The target was gamma-glutamyl-hercynylcysteine sulfoxide hydrolase from Mycobacterium tuberculosis.

Target sequence: MCRHLGWLGAQVAVSSLVLDPPQGLRVQSYAPRRQKHGLMNADGWGVGFFDGAIPRRWRSAAPLWGDTSFHSVAPALRSHCILAAVRSATVGMPIEVSATPPFTDGHWLLAHNGVVDRAVLPAGPAAESVCDSAILAATIFAHGLDALGDTIVKVGAADPNARLNILAANGSRLIATTWGDTLSILRRADGVVLASEPYDDDSGWGDVPDRHLVEVTQKGVTLTALDRAKGPR

Starting nanobody sequence: ELQLVESGGGLVQAGGSLTVSCAASGFTFSNSLDHWSRQAPGKERELVATIDSFDFRVYADTVKGRFTISRDNAKNTLYLQMNSLKPEDTAMYYCARSVYSGKLRDYWGQGTQVTVSG

Folding the sequences together gives this model.
Amino acid sequence: MCRHLGWLGAQVAVSSLVLDPPQGLRVQSYAPRRQKHGLMNADGWGVGFFDGAIPRRWRSAAPLWGDTSFHSVAPALRSHCILAAVRSATVGMPIEVSATPPFTDGHWLLAHNGVVDRAVLPAGPAAESVCDSAILAATIFAHGLDALGDTIVKVGAADPNARLNILAANGSRLIATTWGDTLSILRRADGVVLASEPYDDDSGWGDVPDRHLVEVTQKGVTLTALDRAKGPR
Amino acid sequence: ELQLVESGGGLVQAGGSLTVSCAASGFTFSNSLDHWSRQAPGKERELVATIDSFDFRVYADTVKGRFTISRDNAKNTLYLQMNSLKPEDTAMYYCARSVYSGKLRDYWGQGTQVTVSG
């Protein structure tokens, strides 16, 4: 489980999204406002960012809220596309850098907020860790991000207790799902934020309904319902 | 081993002020997260205020503008200044410190009672 945040827009400092907001991911690492399961996200943090189309990652298995190196570097670390997360490990999962979001396939960055039974996931795709979120990420990457909606519906059908909030970024797109946890959108003049919960009290924050797919591009934001009654198609 | 001891609780009239303190003894860790929580009878424990190692402070909505968390690192002491007290603030007040040293550990005090009459 985690709190995650995605940015697509103008070049901004990582600190402006993670540290500077009054309820940013640093605060969400110890005092999240909308988290339904667990009280802290202190089992690691990660920042993924894009240098053009190239994903870069900076991750730690320690709590974000006390990381002096992060506080020093984050103001100087700028990108047009950022995916950041703070982790709360599921009981029995390893606490280590390889289990810390974002995960990557070399083109996409991906974070998972929730829980899934590893037994419903395929054994074949190579994962960065044995934790459920890393195996889920490998499953999603193997099917491709254009199939994210279909993959989440199938995994949710196989594990009815799963929470499958996904956030993924490739440098020009953000794609997210809601499946058992919260997601909010803020449209700024300089870009779009997707976040597990609002990082401030701006009246422009809007909530994404459960069981939806969200896509952000330069063309704007689209929402698609996922778990509808089956019709033709 | 880190030990936390609260003091300064008591009975106070509505609209009054009170400061509670938390003395820490034992090992001192950098990069700690310090906080106050409270528990009223029959209620779950709730977070009241936090202060991180960068002095960034967060308050519960129910106490914003009335309560102030502070820390004296030289005395290894955490404070909660409570102003404009209401009967709803009546609770056992706990200080806590979360410390990371290869593993996350939480330390809690035994609590100090604050009772607001009127």
């Amino acid at each position: 489980m985690c709190r995650h945040l995605g940015w697509l827009g103008a070049q901004v400092a990582v600190s402006s999204l993670v540290l500077d907001p009054p309820q940013g991911l640093r605060v969400q690492s110890y005092a999240p406002r909308r988290q339904k399961h667990g009280l802290m996200n202190a089992d690691g943090w990660g920042v993924g960012f894009f240098d053009g189309a190239i994903p870069r990652r900076w991750r730690s298995a320690a709590p974000l809220w006390g990381d002096t190196s992060f506080h020093s570097v984050a103001p100087a670390l700028r990108s047009h596309c950022i995916l950041a997360a703070v982790r709360s490990a599921t009981v029995g999962m390893p606490i280590e850098v390889s289990a810390t979001p974002p995960f990557t396939d070399g083109h996409w960055l991906l974070a998972h907020n929730g829980v899934v039974d590893r037994a419903v996931l395929p054994a074949g795709p190579a994962a960065e860790s044995v934790c459920d979120s890393a195996i889920l990420a490998a499953t999603i990457f193997a099917h491709g991000l254009d199939a994210l909606g279909d993959t989440i519906v199938k995994v949710g059908a196989a594990d009815p207790n799963a929470r499958l909030n996904i956030l993924a970024a490739n440098g020009s797109r953000l794609i997210a799902t809601t499946w058992g946890d919260t997601l909010s959108i803020l449209r700024r003049a300089d870009g779009v934020v997707l976040a597990s919960e609002p990082y401030d009290d701006d009246s422009g924050w809007g909530d994404v309904p459960d069981r939806h797919l969200v896509e952000v591009t330069q063309k704007g934001v689209t929402l698609t319902a996922l778990d509808r009654a089956k019709g033709p198609r | 081993e880190l030990q936390l001891v609260e003091s300064g609780g008591g009975l106070v009239q509505a609209g009054g002020s009170l400061t509670v303190s938390c003395a820490a003894s034992g090992f001192t860790f950098s990069n700690s997260l310090d906080h106050w929580s409270r528990q009223a009878p029959g209620k779950e424990r709730e977070l009241v205020a936090t202060i991180d190692s960068f002095d960034f402070r967060v308050y519960a909505d129910t106490v914003k503008g009335r309560f102030t968390i502070s820390r004296d690192n030289a005395k290894n002491t955490l404070y909660l200044q409570m102003n404009s007290l209401k009967p709803e603030d009546t609770a056992m007040y706990y200080c806590a410190r979360s410390v990371y040293s290869g593993k996350l550990r939480d330390y809690w005090g035994q609590g100090t009672q604050v009772t607001v009459s009127g």

Every binding verdict here, like every structure, came from a computed prediction rather than a measurement.

The first variant was N31I+F54A+F56Y, in the binder's CDR1 and CDR2. The starting nanobody, which served as the baseline, could not be placed reliably on the target, so the old residues had no assignable contacts. Against it, the variant roughly tied on predicted affinity and was not kept. Y56 packed against target P22, Q23 and V27 and hydrogen-bonded to Q23 and the P22 backbone, while I31 met target T68 and A54 grazed target R26. These contacts apparently added up to no advantage.

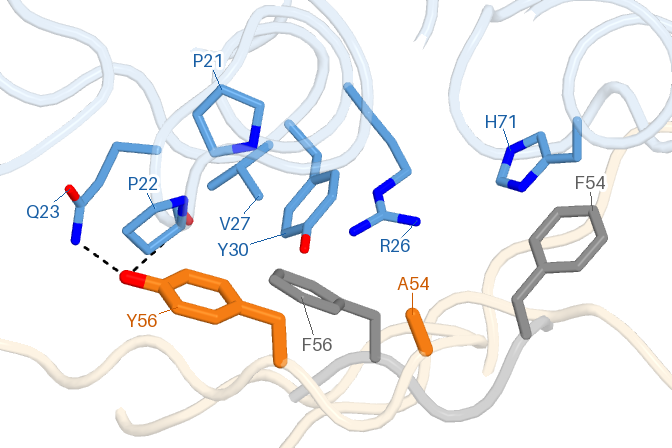
F56Y and F54A are shown near target P22, Q23, R26 and V27, with old side chains in gray, new ones in orange and target residues in blue. Dashes in these pictures mark polar contacts in a single prediction; the description keeps to bonds found in a majority of the models.

D52E+F54S+F56L changed three CDR2 residues of the same unplaced starting design. Modelling suggested far better binding, and this variant became the baseline. E52 formed a salt bridge with target R26, and both hydrogen-bonded to and packed against target Y30. S54 hydrogen-bonded to the same arginine, and L56 lay against it. Arginine offers a charged tip on a greasy stem, so an acid, a hydroxyl and an aliphatic side chain plausibly suited it as a set, though no single substitution could be credited.

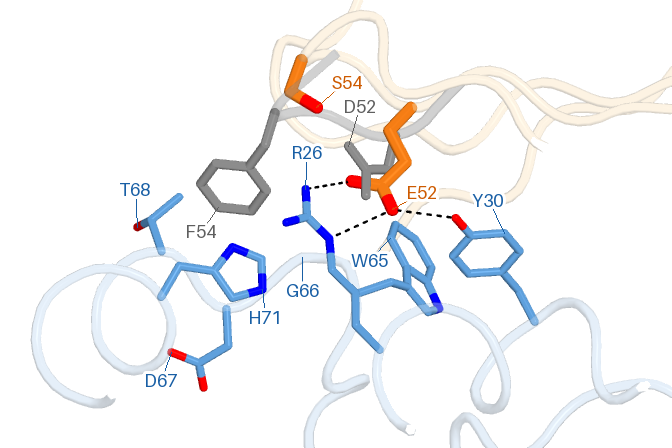
F54S and D52E are shown with target R26, Y30 and W65.

Next came S32Y+S54F+D106T. Binder S32 had grazed target W65, S54 had hydrogen-bonded to target R26, and D106 in CDR3 had no lasting contact. The variant showed slightly poorer predicted binding and was dropped. Y32 still only brushed W65, and T106 stayed out of contact. F54 packed against target G66, T68 and H71, while binder N31 and L104 gained packing on target G66 and W65, respectively. The extra packing may not quite have repaid the lost hydrogen bond.

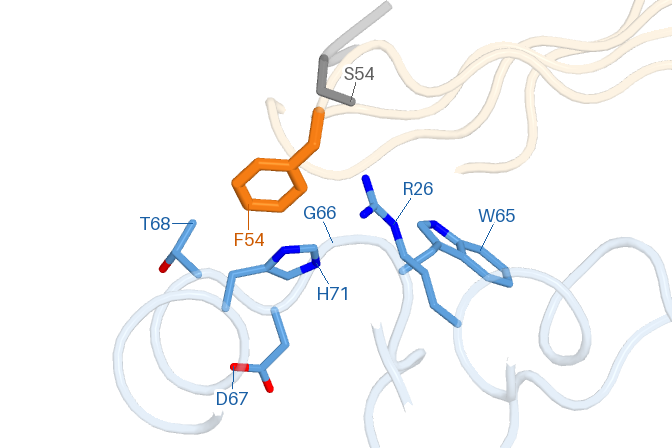
S54F is shown with target R26, G66, T68 and H71.

S32T+S54F+L56Y replaced the serine that grazed target W65 and two partners of target R26. The computed call was much weaker binding, so the baseline stood. T32 hardly reached W65, and F54 lay against target G66, D67, T68 and H71. Y56 packed on target R26 and V27 and hydrogen-bonded to the P22 backbone. Meanwhile, binder E52 lost both contacts with target Y30, and framework L47 left target A31. Fitting two aromatic rings probably pulled CDR2 out of its favored position.

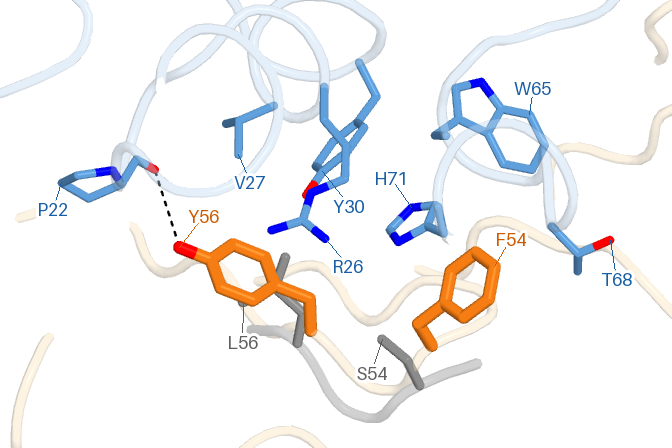
S54F and L56Y are shown with target P22, R26, V27, Y30, T68 and H71.

N31H+E52D+S98M touched all three CDRs. N31 had brushed target W65 and G66, E52 had held target R26 and Y30, and S98 had rested on W65. The model said the variant greatly weakened the interface, and it was discarded. D52 kept the same kinds of contact as glutamate, H31 reached target T68, and M98 packed on target M40 and W65. Binder S53 and S54 gained hydrogen bonds, but L56 slid from target R26 to V27, V58 left target Y30, and L47 left target A31. The shorter acid may have kept its partners only by shifting the loop, although the other substitutions could also have been responsible.

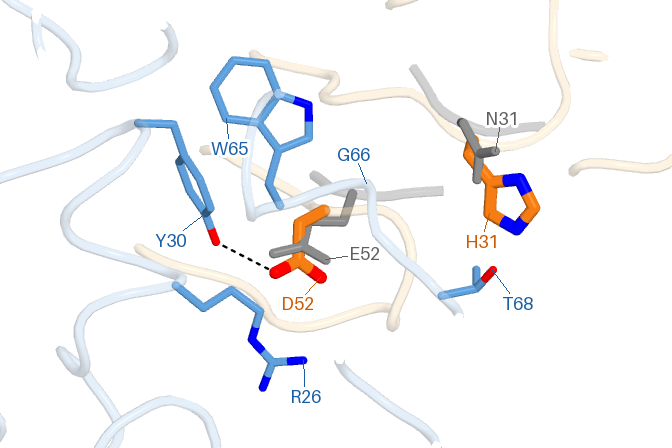
E52D and N31H are shown with target R26, Y30, W65 and T68.

In S53T+L104V+D106T, only one of the old residues had steadily reached the target: L104 in CDR3, which lightly touched target A42, P63 and W65. This variant won on predicted affinity, and all three substitutions were carried forward. V104 packed properly against those same three residues, while neither threonine made a lasting contact. The compact valine likely fitted this hydrophobic patch better, but an indirect contribution from the threonines could not be excluded.

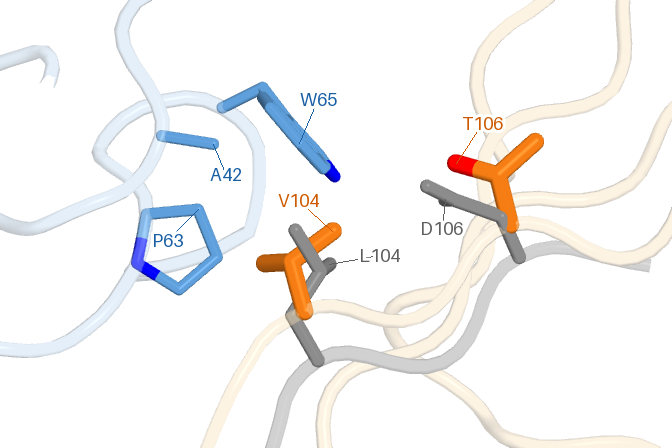
L104V and D106T are shown with target A42, P63 and W65.

T50M+E52M+Y100L followed. T50 had packed on target Y30, E52 had bonded to target R26 and Y30, and Y100 in CDR3 had covered target A62 and P63. The prediction suggested far poorer binding, leaving the baseline in place. The nanobody no longer had a dependable binding position, so there were no new contacts to read. Losing the salt bridge was a plausible cause, as methionine carries no charge, but two packing residues had changed along with it.

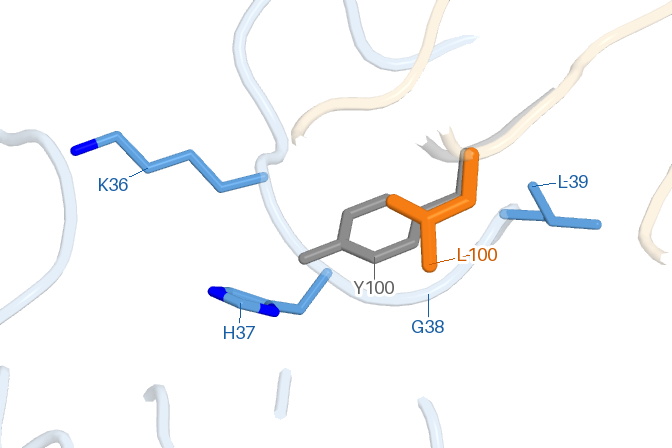
Y100L is shown near target K36, H37, G38 and L39, with the old binder overlaid on the new pose.

F29Y added a hydroxyl to a CDR1 residue that had no stable contact with the target. The variant showed essentially unchanged predicted binding and was not adopted. Y29 also stayed off the target, which probably explained the tolerance. Binder N31 gained a hydrogen bond to the backbone of target G66, without evident benefit.

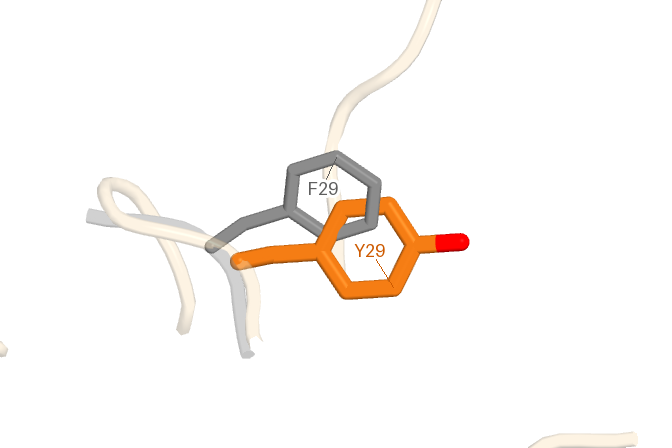
F29Y is shown with no target residue close enough to draw.

Before N31V+L56Y+R57K, binder N31 had made a backbone hydrogen bond to target W65 and packed on target G66. L56 had leaned on target R26, and R57 had no steady partner. Binding was predicted to weaken, and the baseline was retained. V31 kept the G66 packing but not the hydrogen bond, Y56 still packed on R26, and K57 stayed free. Binder E52 also gained packing on target W65. The missing hydrogen bond or the bulkier ring at 56 could have accounted for the loss.

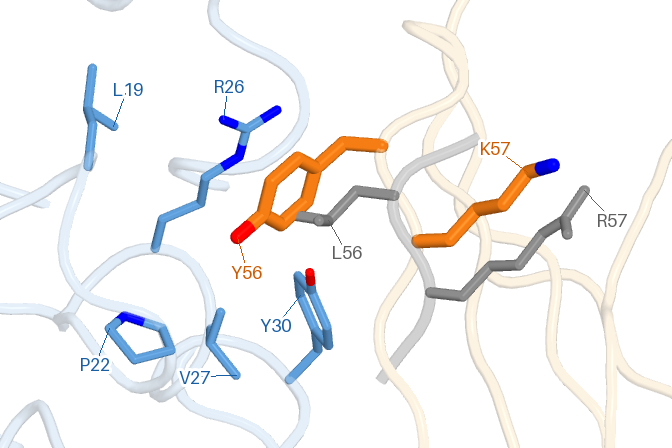
L56Y and R57K are shown with target P22, R26, V27 and Y30.

L33V+S54E+L56E shortened a CDR1 leucine that had packed on target Y30 and W65, and put acids in place of two partners of target R26. According to the model, this weakened the interface severely, so it was not kept. Both new glutamates formed salt bridges with R26, and V33 packed on target Y30, M40 and W65. However, binder E56 took over the Y30 hydrogen bond from E52, V58 moved from target V27 and Y30 to A31, and binder K64 came near the like-charged target R33. Three acids around one arginine may have competed and disturbed the surrounding packing.

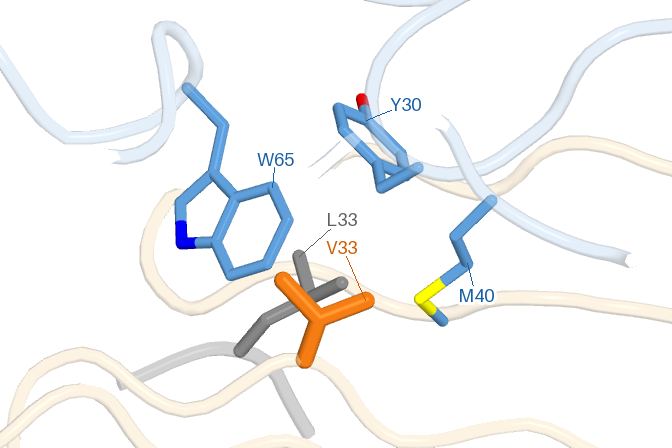
L33V is shown with target Y30, M40 and W65.

V58T altered a CDR2 valine that had sat against target V27 and Y30. It about tied with the baseline on predicted affinity, and valine stayed. T58 kept both contacts, and binder S98 picked up target M40. Threonine has nearly the same branched shape as valine, so shape seemed to matter more here than strict hydrophobicity.

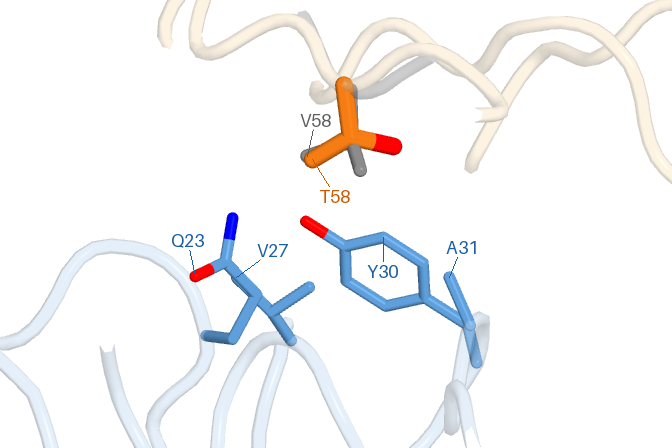
V58T is shown with target Q23, V27, Y30 and A31.

S32P replaced a CDR1 serine that had no persistent target contact in this baseline. Modelling pointed to better binding, and the proline was carried forward. P32 only skimmed target W65, while binder N31 gained a hydrogen bond to the target G66 backbone. That bond had also appeared with F29Y without a gain, so the contacts alone did not explain the result. Proline restricts the backbone and may have held CDR1 in a useful shape.

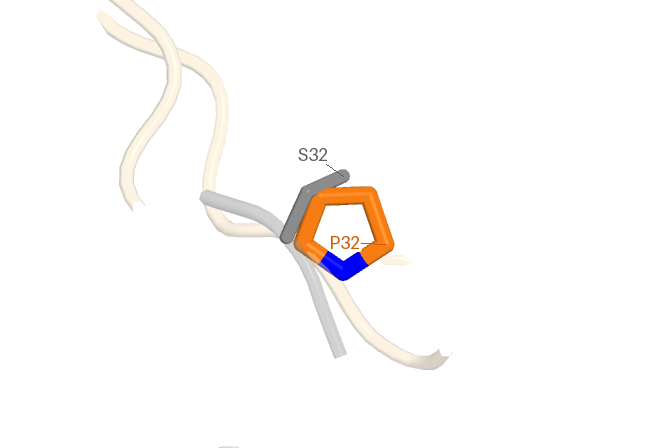
S32P is shown with no target residue within drawing range.

In L33F+H35S+L56N, the outgoing residues had all provided packing: L33 on target Y30 and W65, H35 on target M40, and L56 on target R26. The variant showed far poorer computed binding and was set aside. F33 kept both aromatic partners, but S35 no longer reached M40 and N56 scarcely met R26. Binder N31 also lost its hold on target G66, and L47 lost target A31. Small polar residues probably left gaps, and the larger ring at 33 may have displaced its neighbors.

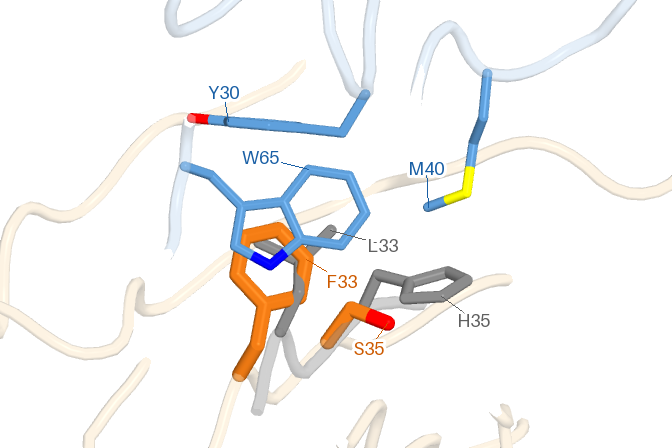
L33F and H35S are shown with target Y30, M40 and W65.

E52D+L56F+V104L restored three starting residues. E52 had engaged target R26 and Y30, L56 had packed on R26, and V104 had fitted against target A42, P63 and W65. The prediction was for greatly weakened binding, so the baseline held. No trustworthy placement on the target remained. D52 and L104 had appeared together in an earlier docked variant, which hinted that F56, or its combination with them in this background, was poorly tolerated.

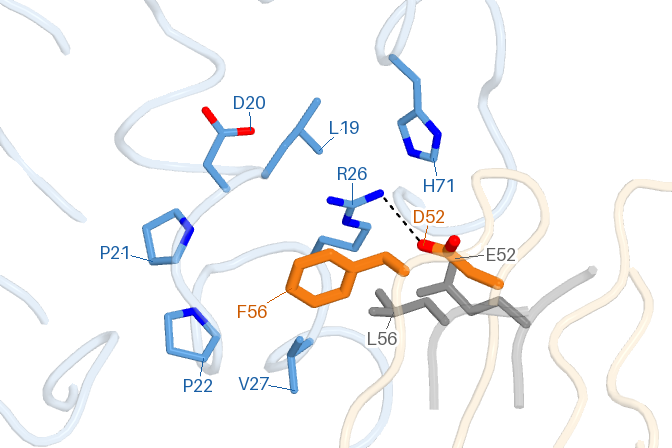
L56F and E52D are shown with target P22, R26, V27 and H71.

With N31I+L56R+V58T, the contacts in play were N31's hydrogen bond and packing with target G66, L56's packing on target R26, and V58's on target V27 and Y30. The model indicated a much weaker interface, and the variant was rejected. I31 packed on target G66 and T68 but lacked the hydrogen bond. R56 bonded to the backbones of target L19 and P21, yet placed its positive charge beside R26, and binder H35 lost target M40. T58 kept its contacts and had been neutral alone, so charge repulsion and the loss of N31 were the likelier causes.

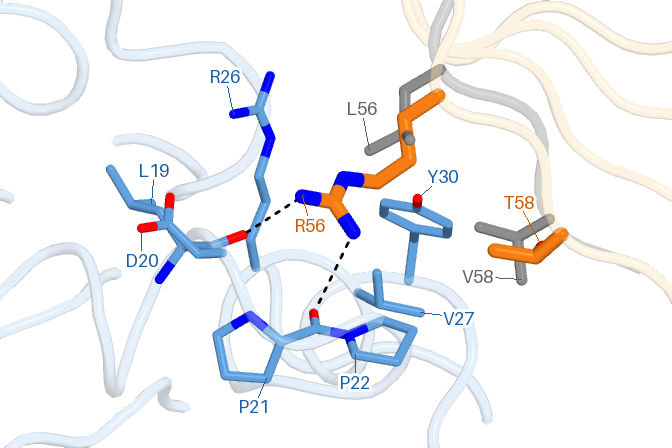
L56R and V58T are shown with target L19, P21, R26, V27 and Y30.

The best design overall was S32P+D52E+S53T+F54S+F56L+L104V+D106T. It had a confidently modelled interface and was predicted to bind far better than the start.

Final sequence: ELQLVESGGGLVQAGGSLTVSCAASGFTFSNPLDHWSRQAPGKERELVATIETSDLRVYADTVKGRFTISRDNAKNTLYLQMNSLKPEDTAMYYCARSVYSGKVRTYWGQGTQVTVSG

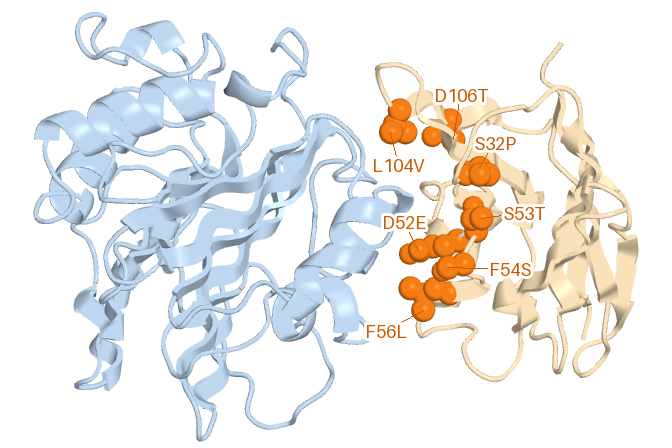
The whole final complex is shown with the target in pale blue, the binder in pale orange and the side chains that differ from the start as orange spheres.

For this target, the predictions favored a CDR2 fitted around target R26 and Y30: glutamate at binder position 52 to bond with both, a small hydrogen-bonding serine at 54, and leucine at 56 against the arginine. Binder T50 packed on the same tyrosine, as did position 58, which also met target V27 and accepted either valine or threonine.

Around that center, they favored moderately sized packing residues, with binder L33 on target Y30 and W65, H35 on target M40, L47 on target A31, and V104 on target A42, P63 and W65. The ring of binder Y100 covered target A62 and P63. In CDR1, the preferred pairing was asparagine at 31, bonded to the target G66 backbone, with proline at 32.

The predictions disfavored variants that shortened or neutralized binder E52, put phenylalanine or another acid at 54, or replaced L56 with an aromatic, polar or charged residue. Those substitutions always came with others, so each warning is an inference. Across the variants, extra contacts tended not to help predicted binding when they cost the existing fit around target R26 and Y30.